# Shaping an antibody against a helix-turn-helix DNA binding protein

How does an antibody hold a surface made largely of charged and polar groups? The target, a helix-turn-helix DNA binding protein, offers such a site, spread over helices, loops and a short strand. Each polar group that a binder buries gives up water and needs something in return.

Target sequence: MSDNEEHAERRPRWATKAEAAQHLGVHPNTVTRWANDGRITTYHFGPRLIRFDLNEIDAMGTAAAVRRS

Starting antibody Fv: VH: QVQLQQSGPRLVRPSQTLSLTCAISGDSVSNTEYMWSWIRQSPSRGLEWLGRTSYYGRWQNDYAVSVKSRITVNPDTSRNQFTLQLNSVTPEDTALYYCARVKDNEDSLFGQYFDYWGQGTLVTVSS VL: QSALTQPASVSGSPGQSITISCTGTSSNFGSSYSVNWYQQHPDKAPKVLLYEVNRRASGVSSRFSGSKSGNTASLTISGLQAEDQADYHCSSVTSSGLHVFGGGTKLTVL

Predicted structure:
């Protein structure tokens, strides 16, 4: 048995801001707002290169849909 | 080459609607890569962004808080242009009006800038 | 009323370097925000010089460079030339996608 935490999300689905916006059905400005508010994670691959993980976004959508409804 | 050509009346009476048109050549107003903005300039306020229209699955508009109750920016895909309508104008709306294209860098959260500008239209609001 | 603060004017002699500052707050211009710079000659529309802090627009001389540290951005013009005499505007985009401008800086070349 191992204490390894390398389970789910080992293979993120990297997306640009525009691809994340298209995936969410929102404007890219909404992705920027959500990233800045901390609602979705901005992944930095360099000082001028960001990506989003669509698998993480999908998991948040499911959790948000269950909450308060 | 992208070019933005402005047109519209240069004198508007107080309480009337200011209307300007920006015709686009070398690109499409419905191109999802870009957004289309109006900006004005006056000695007292400098450059002031007013609003934009963009197509992303549907037409979406965003407006500056200062004019949000009075402004409409409308695309016209058949003429490949977009318009500014500013209702209930006062002399404080006297300014040099510009249309501009917005480019957004997908590799940045805050990567938007105005890469092409129209020639400007000086609009005077006076009795 | 400008969300970003610029000096009203700066001056320099041909061949010198000058710097124009642009300052905001941590909430509207902090380290995660960017800055764009526009040059405007008299009676002309603005044109983009720099975007994303230090990227030069197509056809812009390498004499123009930019930096941003904390809440302050800088445009530097090296090897100042007569044609650099113009107004210079900084700009940023809020997290809501709204654009804000500095008050502008008139550069005089002596």
């Amino acid at each position: 048995m191992s204490d390894n935490e390398e389970h789910a999300e080992r293979r993120p689905r990297w997306a640009t801001k525009a691809e994340a916006a298209q995936h969410l059905g929102v404007h890219p400005n909404t992705v920027t707002r959500w990233a800045n508010d901390g609602r979705i994670t901005t992944y930095h691959f360099g000082p001028r290169l960001i990506r989003f993980d669509l698998n993480e976004i999908d998991a948040m959508g499911t959790a948000a849909a269950v909450r308060r409804s | 080459q992208v070019q933005l050509q402005q047109s519209g009346p240069r004198l508007v009476r107080p309480s009337q609607t200011l209307s300007l048109t920006c015709a686009i050549s070398g690109d499409s107003v419905s191109n999802t890569e870009y957004m289309w903005s109006w900006i004005r300039q006056s000695p007292s306020r400098g450059l002031e962004w007013l609003g934009r229209t963009s197509y992303y699955g549907r037409w979406q508009n965003d407006y500056a808080v200062s004019v949000k109750s009075r402004i409409t920016v409308n695309p016209d895909t058949s003429r490949n242009q977009f318009t500014l309508q500013l209702n209930s104008v006062t002399p404080e709306d006297t300014a040099l009006y510009y249309c501009a294209r917005v480019k957004d860098n997908e590799d940045s959260l805050f990567g938007q800038y105005f890469d092409y500008w129209g020639q400007g239209t000086l609009v005077t609001v006076s009795s | 009323q400008s969300a970003l603060t610029q000096p009203a004017s700066v001056s320099g002699s041909p061949g010198q370097s000058i710097t124009i500052s642009c300052t905001g707050t941590s909430s509207n211009f902090g380290s995660s925000y960017s800055v764009n710079w526009y040059q405007q000659h008299p009676d002309k529309a603005p044109k983009v010089l720099l975007y994303e802090v230090n990227r030069r627009a197509s056809g812009v001389s390498s004499r123009f460079s930019g930096s941003k540290s904390g809440n302050t951005a800088s445009l530097t013009i090296s090897g100042l030339q007569a044609e650099d005499q113009a107004d210079y505007h900084c700009s940023s985009v809020t997290s809501s996608g709204l654009h804000v401008f500095g008050g502008g800086t008139k550069l005089t070349v002596l």

All structures and outcomes here come from computed predictions of the interface, not from measurements. Antibody residues carry H: for the heavy chain or L: for the light chain and are numbered sequentially along each chain; residues without a prefix belong to the target. Each variant makes one mutation in the template, meaning the best design so far.

## The CDR-H3 loop

Q: H:Leu109 rests against target Thr32, Ala35 and Ile50, and its backbone hydrogen-bonds to Lys17 and Thr32. How does the H:leucine 109 to aspartate variant fare against the template?

A: It is predicted to fare worse and is set aside. No reliable pose emerges, but burying a charge among largely nonpolar groups is probably costly.

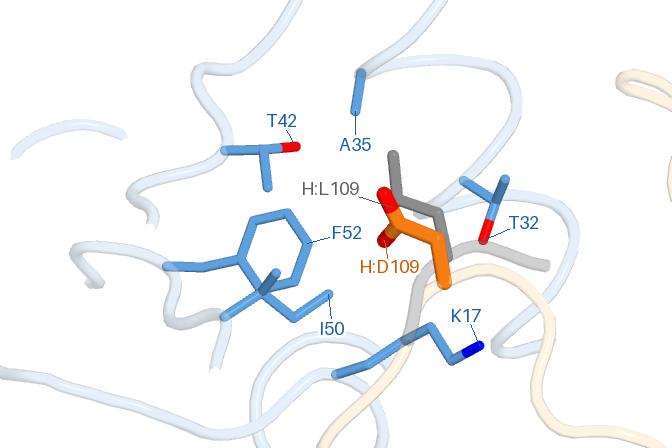
H:leucine 109 to aspartate, with the old side chain gray, the new one orange, and target residues including Thr32, Ala35 and Ile50 blue. These views use one predicted model apiece and draw its polar contacts as dashes; a bond that most other predictions lack is treated as absent in the text.

Q: H:Glu106 hydrogen-bonds to target Thr16 and touches Ala18. Is H:glutamate 106 to aspartate a help, a hindrance, or neither?

A: A predicted help, and this variant becomes the template. Aspartate keeps those contacts, touches Lys17 and adds hydrogen bonds to the backbone of Lys17 and Ala18. The shorter side chain probably places its carboxylate better at the start of this helix, where backbone amides lack partners.

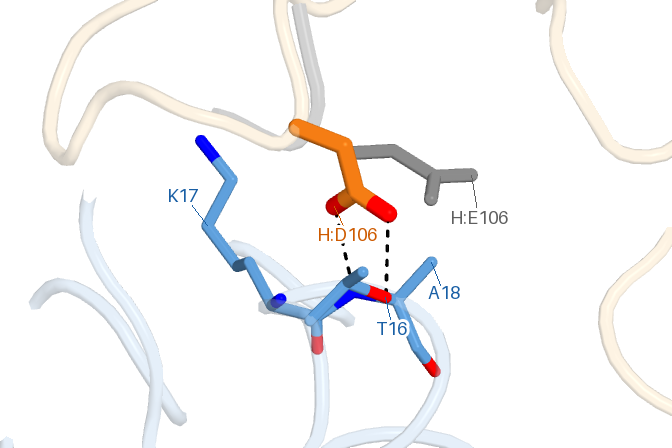
H:glutamate 106 to aspartate beside target Thr16, Lys17 and Ala18.

Q: H:Asp107 lies against target Leu49, pairs backbone to backbone with Ile50 and forms a salt bridge with Arg51. What is the impact of H:aspartate 107 to lysine on binding strength?

A: Predicted binding strength decreases sharply, so aspartate stays. The complex cannot be modelled with confidence; a likely cause is that attraction to Arg51 turns into repulsion.

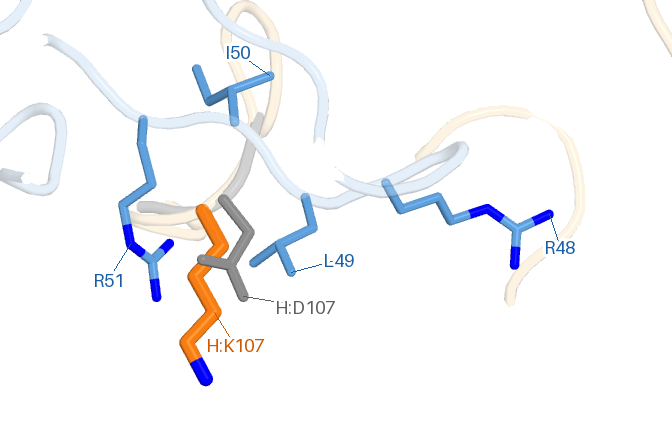
H:aspartate 107 to lysine beside target Arg48, Leu49, Ile50 and Arg51.

Q: H:Asp106 hydrogen-bonds to target Thr16 and the backbone of Lys17 and Ala18. Would H:aspartate 106 to tyrosine mature affinity?

A: No, predicted affinity stays about flat, and the template stands. Tyrosine makes a backbone-to-backbone hydrogen bond with Lys17 and leans on Lys17, Ala18 and Pro28. This packing may repay the loss of aspartate's hydrogen bonds, suggesting that negative charge is optional here.

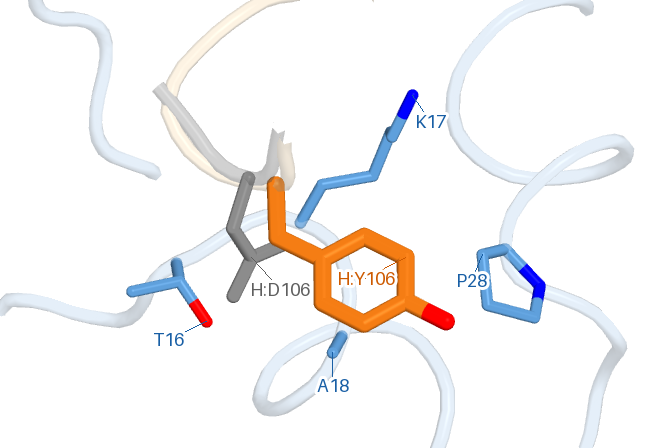
H:aspartate 106 to tyrosine with target Thr16, Lys17, Ala18 and Pro28.

Q: At that same contact with target Thr16, Lys17 and Ala18, how does H:aspartate 106 to proline alter recognition?

A: Predicted recognition worsens, and aspartate remains. There is no dependable pose to inspect. Proline has neither aspartate's polar group nor tyrosine's reach, and its ring may distort the loop.

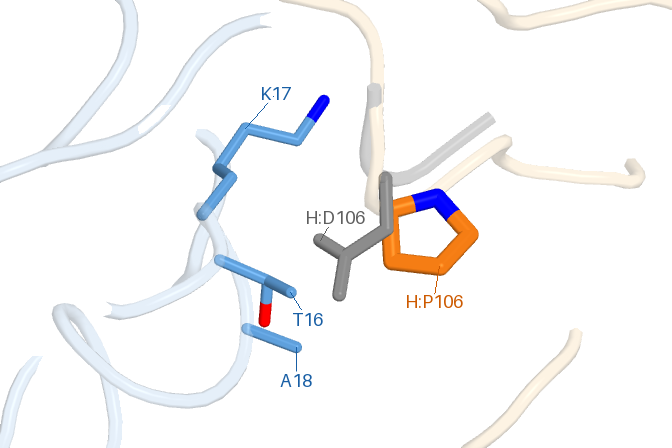
H:aspartate 106 to proline near target Thr16, Lys17 and Ala18.

Q: H:Phe110 sits against target Thr32. How does H:phenylalanine 110 to tyrosine compare with the template?

A: It fares about equally in the prediction and is not kept. The ring still meets Thr32 and gains a hydrogen bond to Asn36, while H:Met35 now touches His27. The new bond may merely replace one with water.

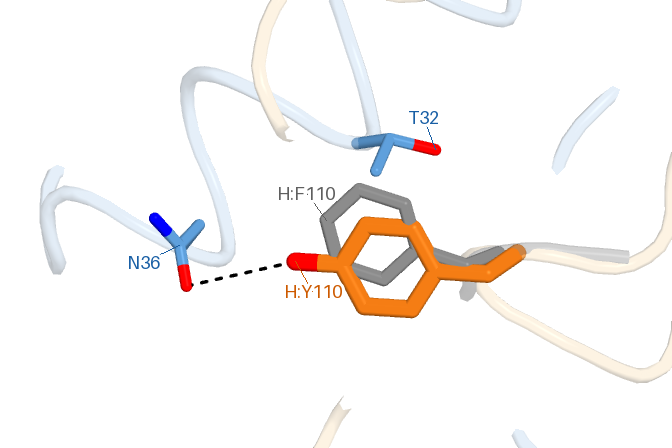
H:phenylalanine 110 to tyrosine beside target Thr32 and Asn36.

## Around the target's Arg48, Arg51 and Lys17

Q: In CDR-L2, L:Arg55 touches target Arg48, putting like charges close together. What is the verdict on L:arginine 55 to glutamine: help, hindrance, or neither?

A: Neither, really, according to the prediction, so arginine stays. Glutamine keeps the contact without the charge. Any repulsion was perhaps already softened by water.

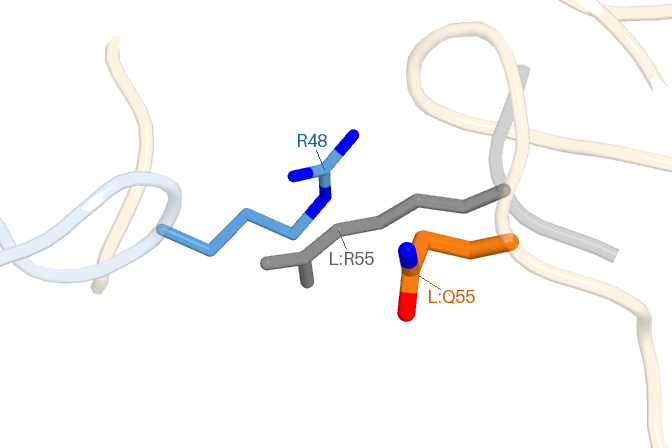
L:arginine 55 to glutamine next to target Arg48.

Q: H:Asp107 runs along target Leu49 and Ile50 and pairs its charge with Arg51. What does H:aspartate 107 to arginine do to binding strength?

A: Computed binding strength falls steeply, and the mutation is dropped. As with lysine, no trustworthy pose results. The agreement between these basic side chains points to charge reversal beside Arg51, though their extra length may contribute.

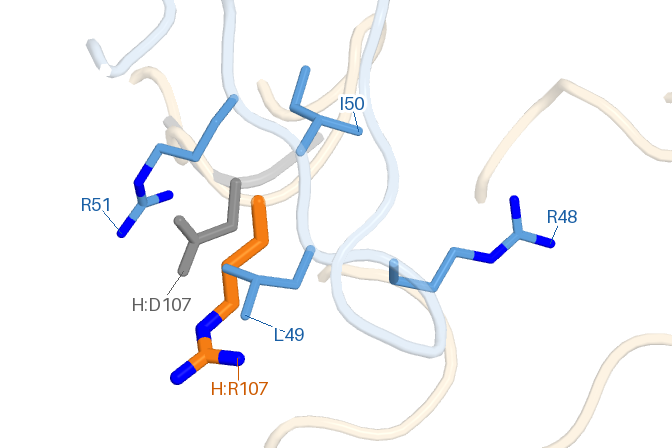
H:aspartate 107 to arginine with target Arg48, Leu49, Ile50 and Arg51.

Q: H:Asp106 nestles against target Thr16, Lys17 and Ala18. Would H:aspartate 106 to glycine count as affinity-maturing?

A: No, it erodes predicted affinity, leaving the template unchanged. The pose is uncertain, but glycine offers nothing to replace aspartate's side-chain bonds, as tyrosine's packing may, and it could loosen the loop.

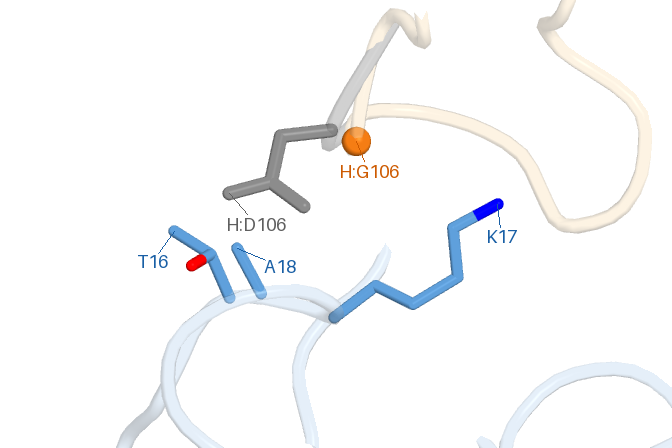
H:aspartate 106 to glycine near target Thr16, Lys17 and Ala18.

## The heavy chain at target His27 and the adjoining helix

Q: In the current template, H:Ser54 of CDR-H2 only grazes target His27. How does H:serine 54 to phenylalanine affect recognition?

A: Modelled recognition worsens, so serine is retained. The new ring does lie against His27, and the contacts alone do not explain the loss. The position may have little room for bulk.

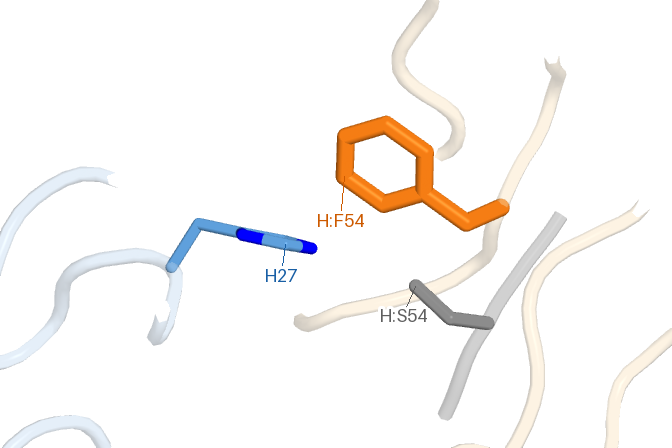
H:serine 54 to phenylalanine beside target His27.

Q: Back in CDR-H3, H:Leu109 fits among target Thr32, Ala35 and Ile50. How does H:leucine 109 to glycine fare?

A: It is predicted to fare far worse and is discarded. No convincing pose is found. Since aspartate also loses ground, leucine's nonpolar bulk between helix and strand probably matters; glycine removes the side chain altogether and adds flexibility.

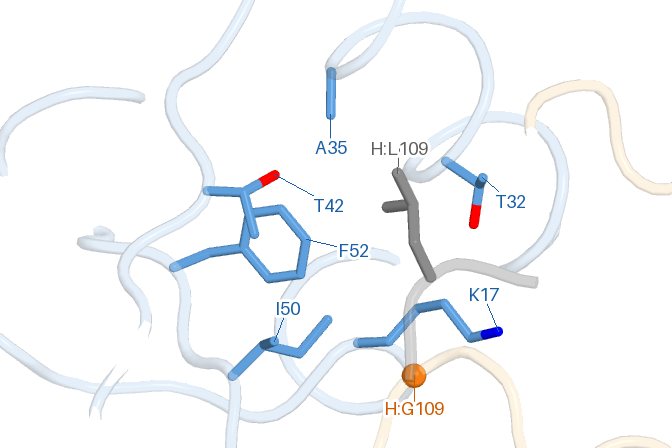
H:leucine 109 to glycine among target residues including Thr32, Ala35 and Ile50.

Q: H:Gln60 in CDR-H2 makes only faint contact with target His27. Does H:glutamine 60 to tyrosine help, hinder, or do neither?

A: It helps predicted binding and joins H:Asp106 in the template. Tyrosine settles against His27, plausibly because a flat ring gives histidine a broader, steadier surface than flexible glutamine does.

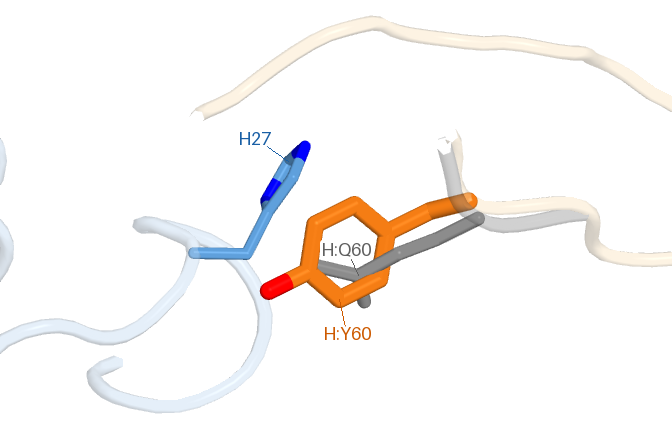
H:glutamine 60 to tyrosine at target His27, with the old binder laid onto the new pose.

## CDR-L3 and the neighbouring heavy-chain loops

Q: L:Ser95 in CDR-L3 just brushes target Asn36. What effect does L:serine 95 to methionine have on binding strength?

A: Predicted binding strength is essentially unaffected, and serine stays. Methionine makes fuller contact with Asn36, and a backbone hydrogen bond appears between L:Glu52 and Arg48. The cost of ordering a flexible side chain may offset these gains.

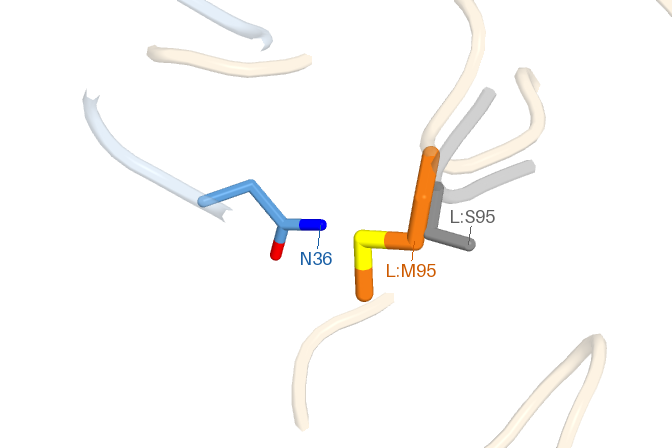
L:serine 95 to methionine beside target Asn36.

Q: H:Tyr60 rests on target His27. Would H:tyrosine 60 to tryptophan be an affinity-maturing mutation?

A: No, expected affinity stays roughly level, so tyrosine is kept. Tryptophan also meets His27, and H:Tyr56 picks up a contact with Gln22. Either ring seems sufficient to cover the histidine.

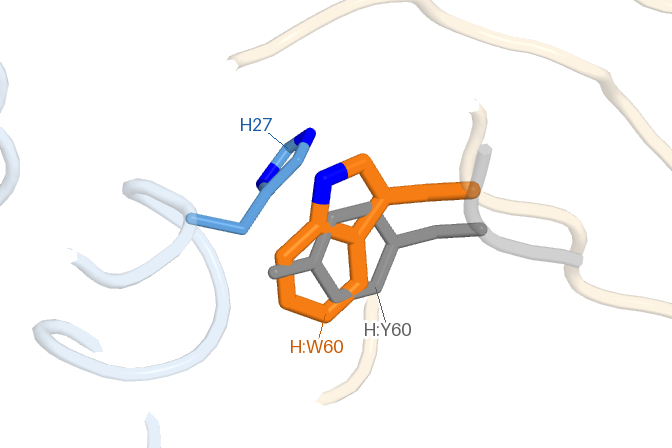
H:tyrosine 60 to tryptophan next to target His27.

Q: H:Phe110 in CDR-H3 touches target Thr32. How does H:phenylalanine 110 to leucine change recognition?

A: Predicted recognition is about unchanged, and phenylalanine remains. Leucine touches Thr32 too. Together with the tyrosine variant, this suggests that nonpolar surface serves here whether or not it is aromatic.

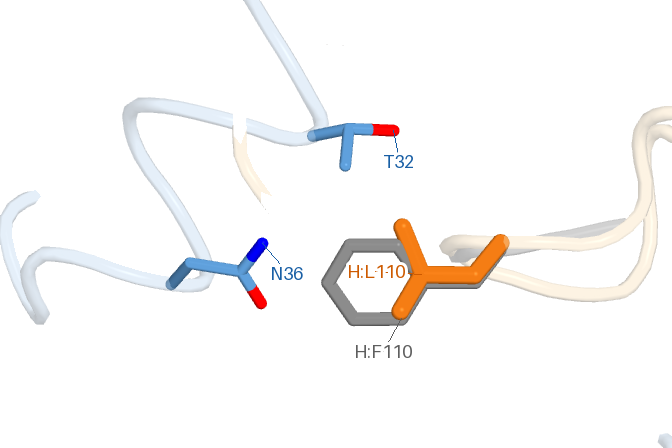
H:phenylalanine 110 to leucine with target Thr32 and Asn36.

Q: L:Gly97 in CDR-L3 has no lasting contact with the target. How does L:glycine 97 to leucine fare against the template?

A: It is predicted to fare far better and becomes the template. Leucine lies across Asn29, Thr32 and Arg33 on the target helix. Elsewhere, framework residue H:Asp62 gains a salt bridge with Arg33, and L:Tyr33 meets Arg48. Against that, H:Arg52 now sits near the like charge of Arg33, and H:Leu109 loses its backbone hydrogen bond to Lys17. Leucine probably fills a gap and shifts the surrounding fit, though its own packing cannot be separated from those wider changes.

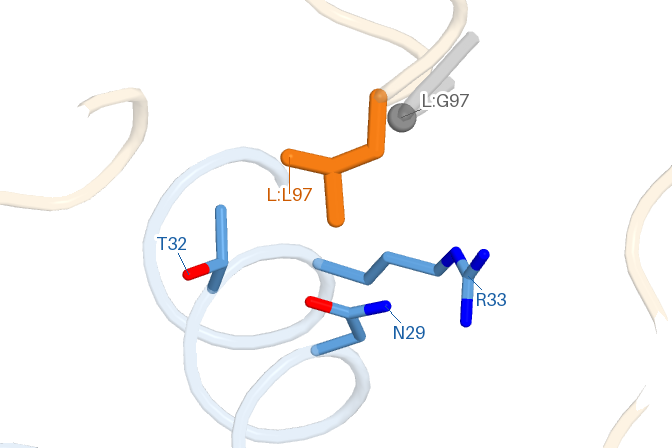
L:glycine 97 to leucine beside target Asn29, Thr32 and Arg33.

## The whole interface

The best design combines H:glutamate 106 to aspartate, H:glutamine 60 to tyrosine and L:glycine 97 to leucine. It is predicted to be far better than the start, and its interface is modelled with confidence.

Final sequence: VH: QVQLQQSGPRLVRPSQTLSLTCAISGDSVSNTEYMWSWIRQSPSRGLEWLGRTSYYGRWYNDYAVSVKSRITVNPDTSRNQFTLQLNSVTPEDTALYYCARVKDNDDSLFGQYFDYWGQGTLVTVSS VL: QSALTQPASVSGSPGQSITISCTGTSSNFGSSYSVNWYQQHPDKAPKVLLYEVNRRASGVSSRFSGSKSGNTASLTISGLQAEDQADYHCSSVTSSLLHVFGGGTKLTVL

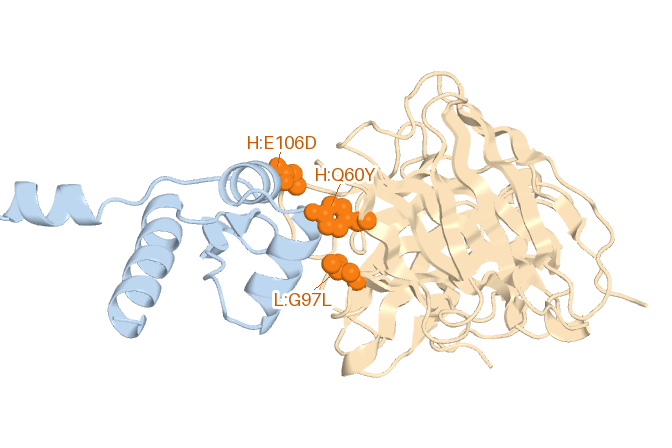
The whole final complex, with the target pale blue, the binder pale orange, and side chains that differ from the start as orange spheres.

The predictions favor a binder anchored through CDR-H3, with an acidic H:Asp107 facing target Arg51 and a nonpolar H:Leu109 between helix and strand. At H:106 they favor a side chain that engages the helix beginning at Lys17, either aspartate through hydrogen bonds or tyrosine through packing. H:Asp104, H:Ser108, H:Gln112 and CDR-H2's H:Tyr56 also make modelled contacts, but no variant tests them.

Around that anchor, they favor an aromatic ring at H:60 against His27 and, strongly, leucine at L:97 against the helix carrying Thr32. Positions H:110, L:55 and L:95 tolerate the mutations tried without clear benefit, so an added contact does not guarantee a gain. The choices to avoid, as predicted, are positive charge at H:107, aspartate or glycine at H:109, proline or glycine at H:106, and a bulky phenylalanine in place of the small H:Ser54.